# Substitutions in a nanobody designed against a Thioclava DUF6455 domain-containing protein

Target sequence: MCAAKNLNRHAAMMNRMAQLMGADLSAEMAQGRLSGEGWKDALIRCTECTDPEACVVWLSERDPAQAPAEAPPSYCENRLMMSRLREAARARTEGVE

Starting nanobody, numbered sequentially along the chain: QVQLVESGGGSAQPGGSLRLSCAVSGSTSDVYAVGWFRQAPGKQRELVARIFVDGGRRNYADSVKGRFTISRDNGWNTVYLQSNSLKPEDSAVYYCNVISIDASYLDIYKYWGQGTQVTVSS

All structures and binding effects described here are computed, and none has been tested experimentally.

## Design 1: p.Ile101Trp and p.Lys110Thr

In the model, p.Ile101Trp and p.Lys110Thr leave the binder worse at binding. Trp101 keeps isoleucine's contacts with target Arg9 and Val56 and adds Met13, while Thr110 still touches target Ser60. However, binder Leu106 loses target Ala11 and Ala12, suggesting that the bulky ring disturbs the CDR3 loop. The starting nanobody remains the parent sequence.

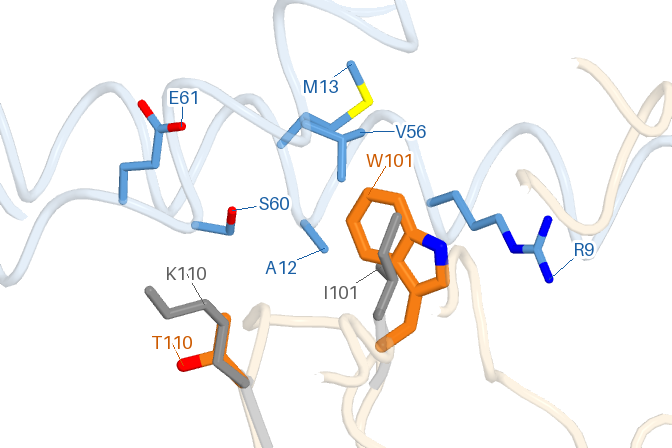
The p.Ile101Trp and p.Lys110Thr sites with target Arg9, Met13, Val56 and Ser60, showing old side chains in gray, new ones in orange and target residues in blue. The close-ups each come from a single predicted structure, whose polar contacts are dashed; some don't hold up in repeat predictions, and the text doesn't count them.

## Design 2: p.Arg50Asn

With p.Arg50Asn, the binder's predicted grip loosens greatly. Arg50, in CDR2, lies against target Val57, which asparagine only grazes. Arginine's long side chain probably supplies the reach to cover this hydrophobic residue.

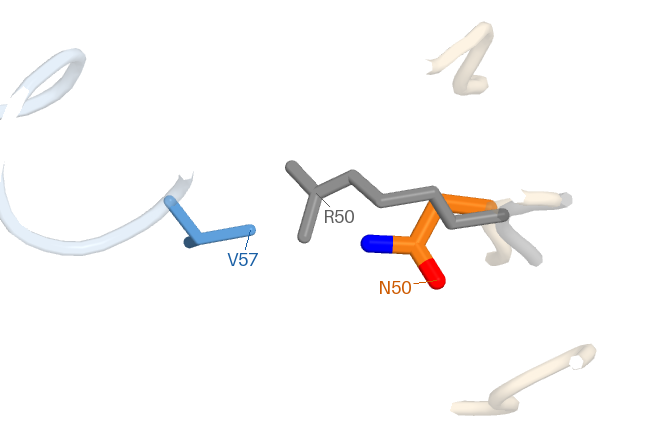
The p.Arg50Asn site beside target Val57.

## Design 3: p.Phe52Lys and p.Asp54Gln

Carrying p.Phe52Lys and p.Asp54Gln, the modeled complex appears far less stable than the parent sequence's. No reliable binding pose emerges. The pair removes both an aromatic ring resting on target Glu53 and Val57 and the charge that pairs with target Arg9, so either loss could be responsible.

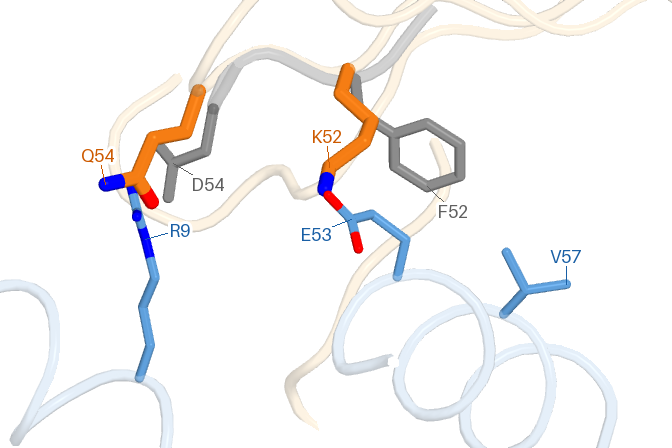
The p.Phe52Lys and p.Asp54Gln variant, overlaid on the earlier pose, with target Arg9, Glu53 and Val57.

## Design 4: p.Asp107Trp and p.Lys110Tyr

Predicted binding is much worse after p.Asp107Trp and p.Lys110Tyr. In the parent sequence, Asp107 forms a salt bridge with target Arg16, and Lys110 touches target Ser60. Two large aromatics may fit poorly beside these polar partners, but the variant's placement is too uncertain to tell.

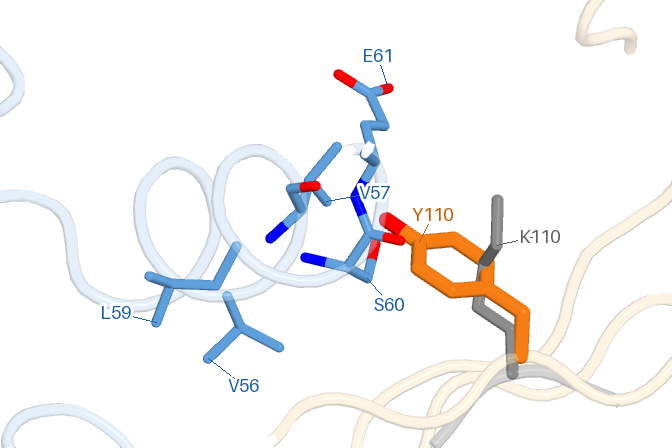
The p.Lys110Tyr site, overlaid on the earlier pose, near target Leu59, Ser60 and Glu61.

## Design 5: p.Tyr32Leu

Introducing p.Tyr32Leu into CDR1 is expected to weaken the binder's hold sharply. Tyrosine spans target Arg9, Glu53 and Val56, whereas leucine misses Glu53. Binder Ile101 also loses target Val56, so the ring may both cover the target and support neighboring CDR3 packing.

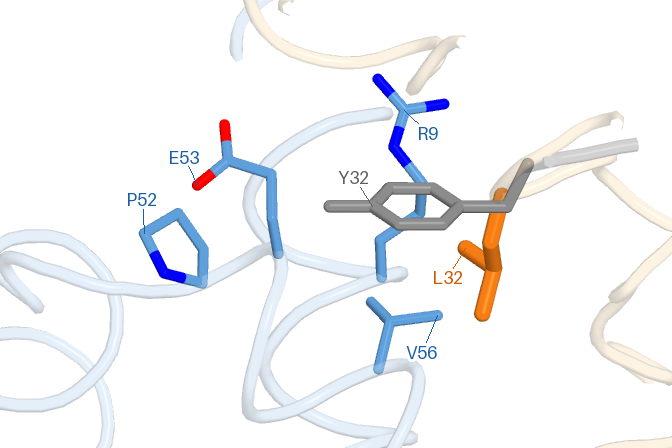
The p.Tyr32Leu site among target Arg9, Glu53 and Val56.

## Design 6: p.Ile101Val

With p.Ile101Val, the computed complex appears about as stable as before. Valine preserves the packing against target Arg9 and Val56, suggesting that isoleucine's extra carbon is dispensable. The parent sequence keeps Ile101.

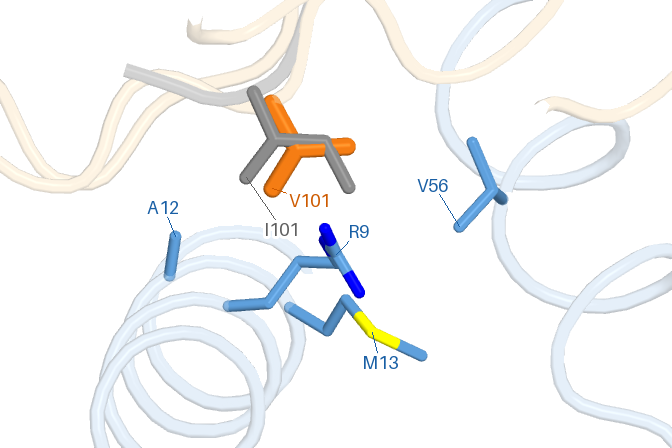
The p.Ile101Val site with target Arg9 and Val56.

## Design 7: p.Ala103Thr and p.Lys110Pro

In the model, p.Ala103Thr and p.Lys110Pro make the binder better at binding. Threonine extends alanine's contact with target Asn8 to Arg9. Proline largely gives up target Ser60, while binder Ile108 gains target Val56. The hydrogen bond from binder Ser29 to target Lys5 disappears, as does the salt bridge from binder Arg57 to target Asp51.

Added packing or a loop stiffened by proline could outweigh these losses, but neither substitution is tested alone. Both enter the parent sequence.

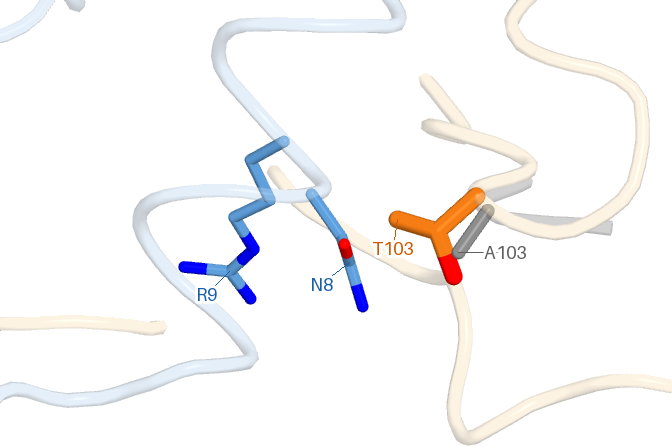
The p.Ala103Thr site beside target Asn8 and Arg9.

## Design 8: p.Ile108Val

After p.Ile108Val, the predicted grip stays much as it was. Valine loses target Val56 and Ser60 but retains Met13, Arg16 and Leu59, along with the backbone hydrogen bond to Arg16. The remaining contacts apparently suffice, although Ile108 is kept.

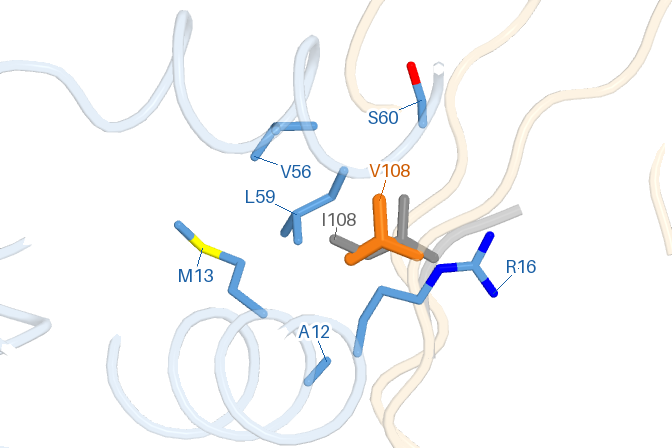
The p.Ile108Val site among target Met13, Arg16, Val56, Leu59 and Ser60.

## Design 9: p.Tyr32Trp and p.Phe52Asn

Carrying p.Tyr32Trp and p.Phe52Asn, the modeled complex is far less stable. Trp32 trades target Arg9 for Val57, while Asn52 loses Val57 and scarcely reaches Glu53. Binder Ile99 also loses target Val57. The enlarged ring at 32 apparently cannot compensate for the one removed at 52, and may itself fit badly.

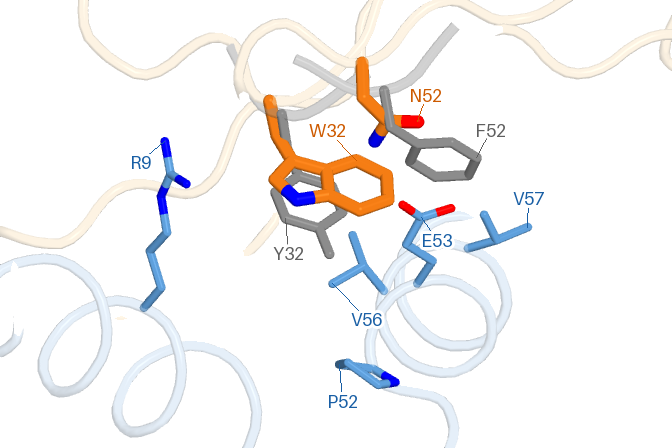
The p.Tyr32Trp and p.Phe52Asn sites with target Arg9, Glu53, Val56 and Val57.

## Design 10: p.Arg50Asn and p.Leu106Tyr

Together, p.Arg50Asn and p.Leu106Tyr leave predicted binding much worse. Tyr106 gains a hydrogen bond and packing with target Asn8 and keeps Ala11 and Ala12, though it no longer packs against Asn15. Asn50 again falls short of target Val57. Since p.Arg50Asn alone is so costly in design 2, tyrosine's own effect remains unclear.

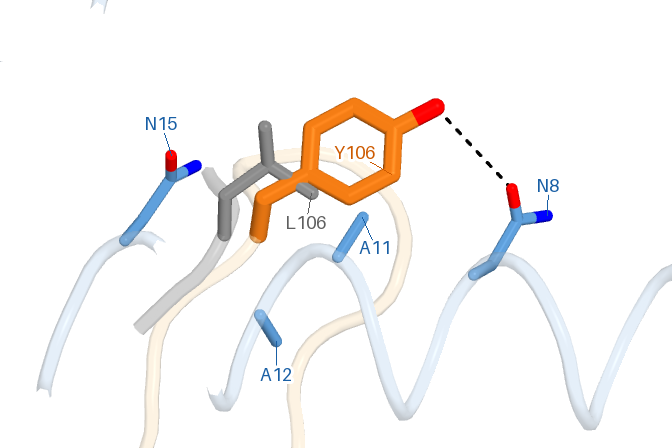
The p.Leu106Tyr site along target Asn8, Ala11, Ala12 and Asn15.

## Design 11: p.Asp54Ser and p.Leu106Gly

With p.Asp54Ser and p.Leu106Gly, the computed grip loosens. Serine forfeits the salt bridge to target Arg9. Glycine, lacking a side chain, gives up leucine's packing on target Ala11, Ala12 and Asn15, and the backbone hydrogen bond to Asn15 goes too. Binder Ser29 and Arg57 regain their links to target Lys5 and Asp51, apparently without making up the difference.

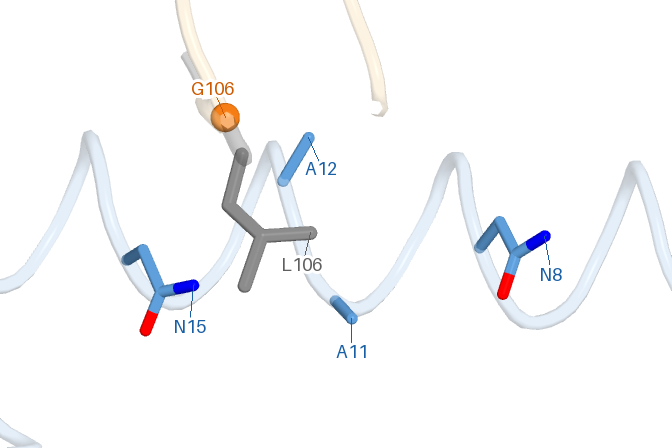
The p.Leu106Gly site with target Ala11, Ala12 and Asn15.

## Design 12: p.Ser104Arg

Carrying p.Ser104Arg, the modeled complex appears about as stable as the parent sequence's. Neither residue makes lasting contact with the target, which probably explains why added size and charge matter so little. Ser104 stays.

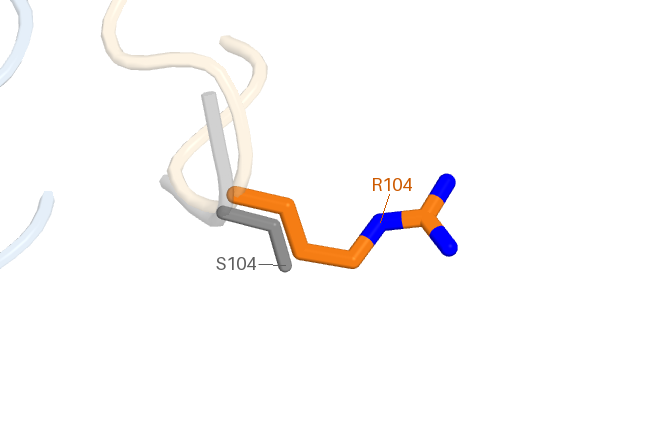
The p.Ser104Arg site, with no target residue near enough to draw.

## Design 13: p.Ile101Tyr and p.Tyr105Ser

In the model, p.Ile101Tyr and p.Tyr105Ser leave the binder far worse at binding. Tyr101 keeps target Arg9 but loses Val56, and Ser105 drops a marginal contact with target Asn15. As in design 1, an aromatic at 101 may be too large, although a second substitution again complicates that reading.

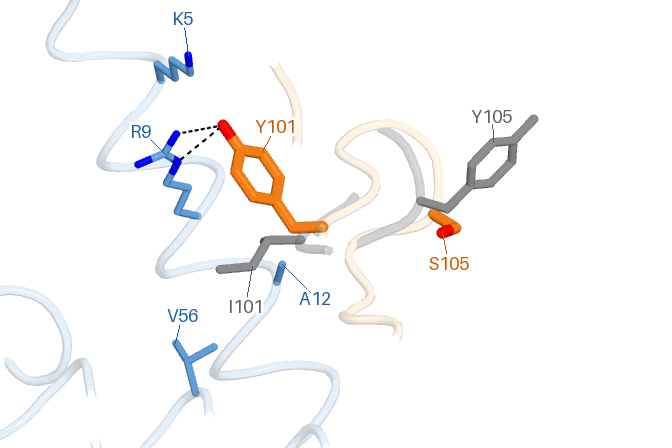
The p.Ile101Tyr and p.Tyr105Ser sites with target Arg9, Ala12 and Val56.

## Design 14: p.Phe52Ile and p.Asp54Asn

The predicted hold slackens greatly with p.Phe52Ile and p.Asp54Asn. Isoleucine keeps target Glu53 but loses Val57, and uncharged asparagine cannot sustain the salt bridge to target Arg9. Binder Ile108 also loses its backbone hydrogen bond to target Arg16. Preserving hydrophobicity at 52 and shape at 54 appears insufficient.

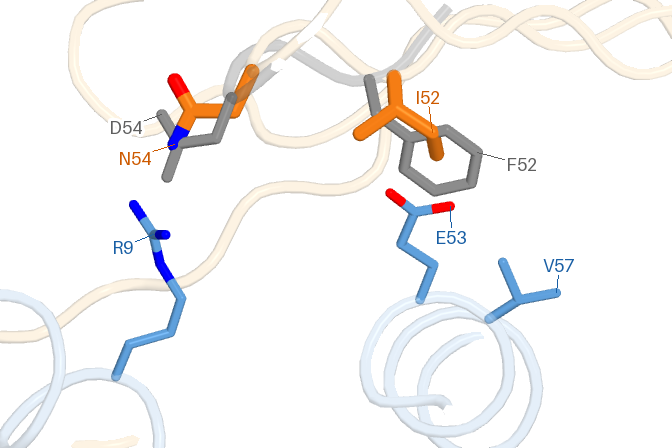
The p.Phe52Ile and p.Asp54Asn sites with target Arg9, Glu53 and Val57.

## Design 15: p.Asp107Asn

Carrying p.Asp107Asn, the computed complex appears more stable. The salt bridge to target Arg16 gives way to hydrogen bonds with Arg16 and Gln19. An amide can both donate and accept hydrogen bonds, which may suit these neighbors better than a charge. Asn107 joins the parent sequence.

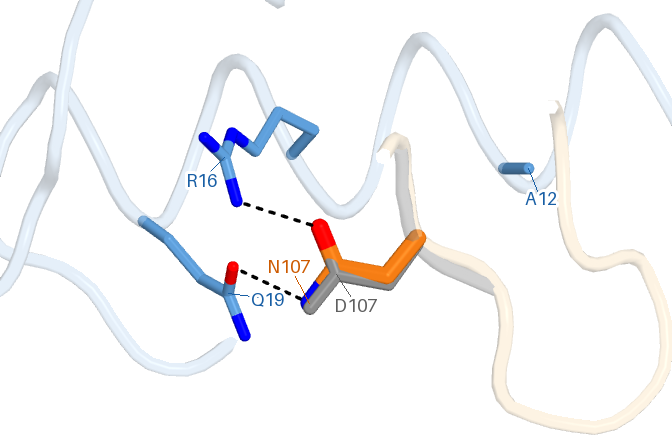
The p.Asp107Asn site with target Arg16 and Gln19.

## Design 16: p.Arg50Trp and p.Arg57Gly

Modeled binding is far worse with p.Arg50Trp and p.Arg57Gly, and no dependable pose is found. Glycine cannot replace Arg57's salt bridge to target Glu53, and tryptophan may not fit where Arg50 meets target Val57. Their separate effects are unknown.

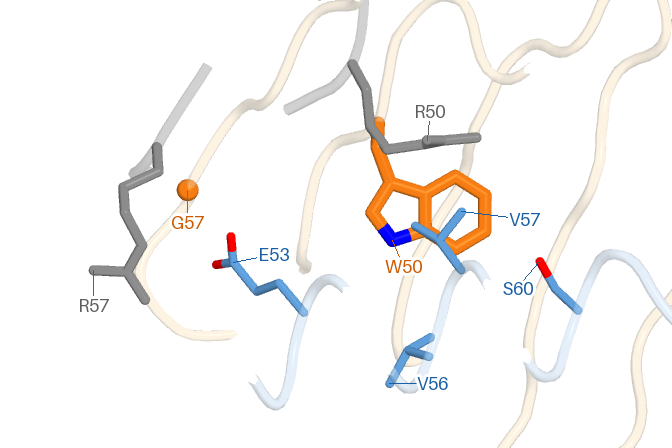
The p.Arg50Trp and p.Arg57Gly variant, overlaid on the earlier pose, with target Glu53 and Val57.

## Design 17: p.Ile108Val

In the updated parent sequence, p.Ile108Val leaves the predicted grip essentially unchanged. Valine retains packing against target Met13, Arg16, Leu59 and Ser60, though the backbone hydrogen bond to Arg16 is lost. Either branched side chain seems adequate, and Ile108 remains.

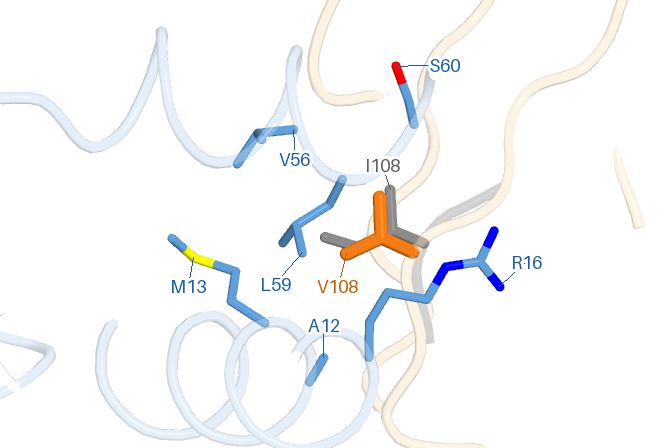
The p.Ile108Val site among target Met13, Arg16, Leu59 and Ser60.

## What the target favors

The best sequence is design 15, which carries p.Ala103Thr, p.Asp107Asn and p.Lys110Pro. It has a confidently modeled interface and is predicted to bind far better than the starting nanobody.

Final sequence: QVQLVESGGGSAQPGGSLRLSCAVSGSTSDVYAVGWFRQAPGKQRELVARIFVDGGRRNYADSVKGRFTISRDNGWNTVYLQSNSLKPEDSAVYYCNVISIDTSYLNIYPYWGQGTQVTVSS

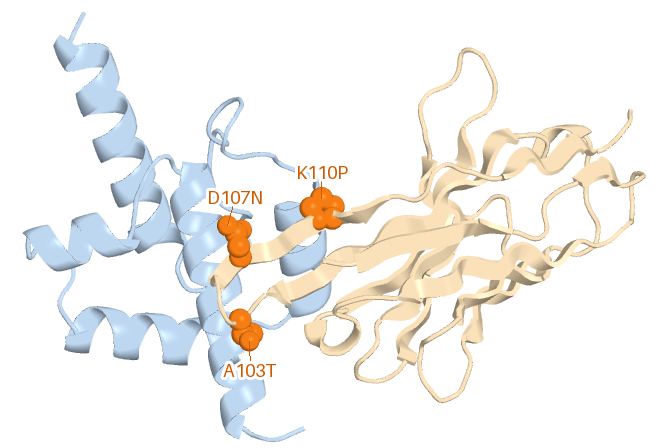
The final complex, with the target in pale blue, the binder in pale orange and side chains that differ from the start as orange spheres.

The predictions favor covering the helical surface around target Glu53, Val56 and Val57 with binder Tyr32, Arg50, Phe52 and Ile99. They also favor complementary charges, with binder Asp54 facing target Arg9 and binder Arg57 facing target Glu53. The cases for Tyr32 and Arg50 rest on single substitutions, those for positions 52, 54 and 57 on pairs, and that for Ile99 on contacts alone.

In CDR3, the models favor isoleucine or valine at 101 and 108, a side chain such as leucine at 106 to cover target Ala11 and Ala12, and a neutral amide at 107 for target Arg16 and Gln19. Thr103 and Pro110 are favored as a pair, while position 104 tolerates arginine. The predictions argue against shortening the side chains at 32 and 50 and, less directly, against removing the ring at 52, neutralizing 54 or 57, or placing a bulky aromatic at 101.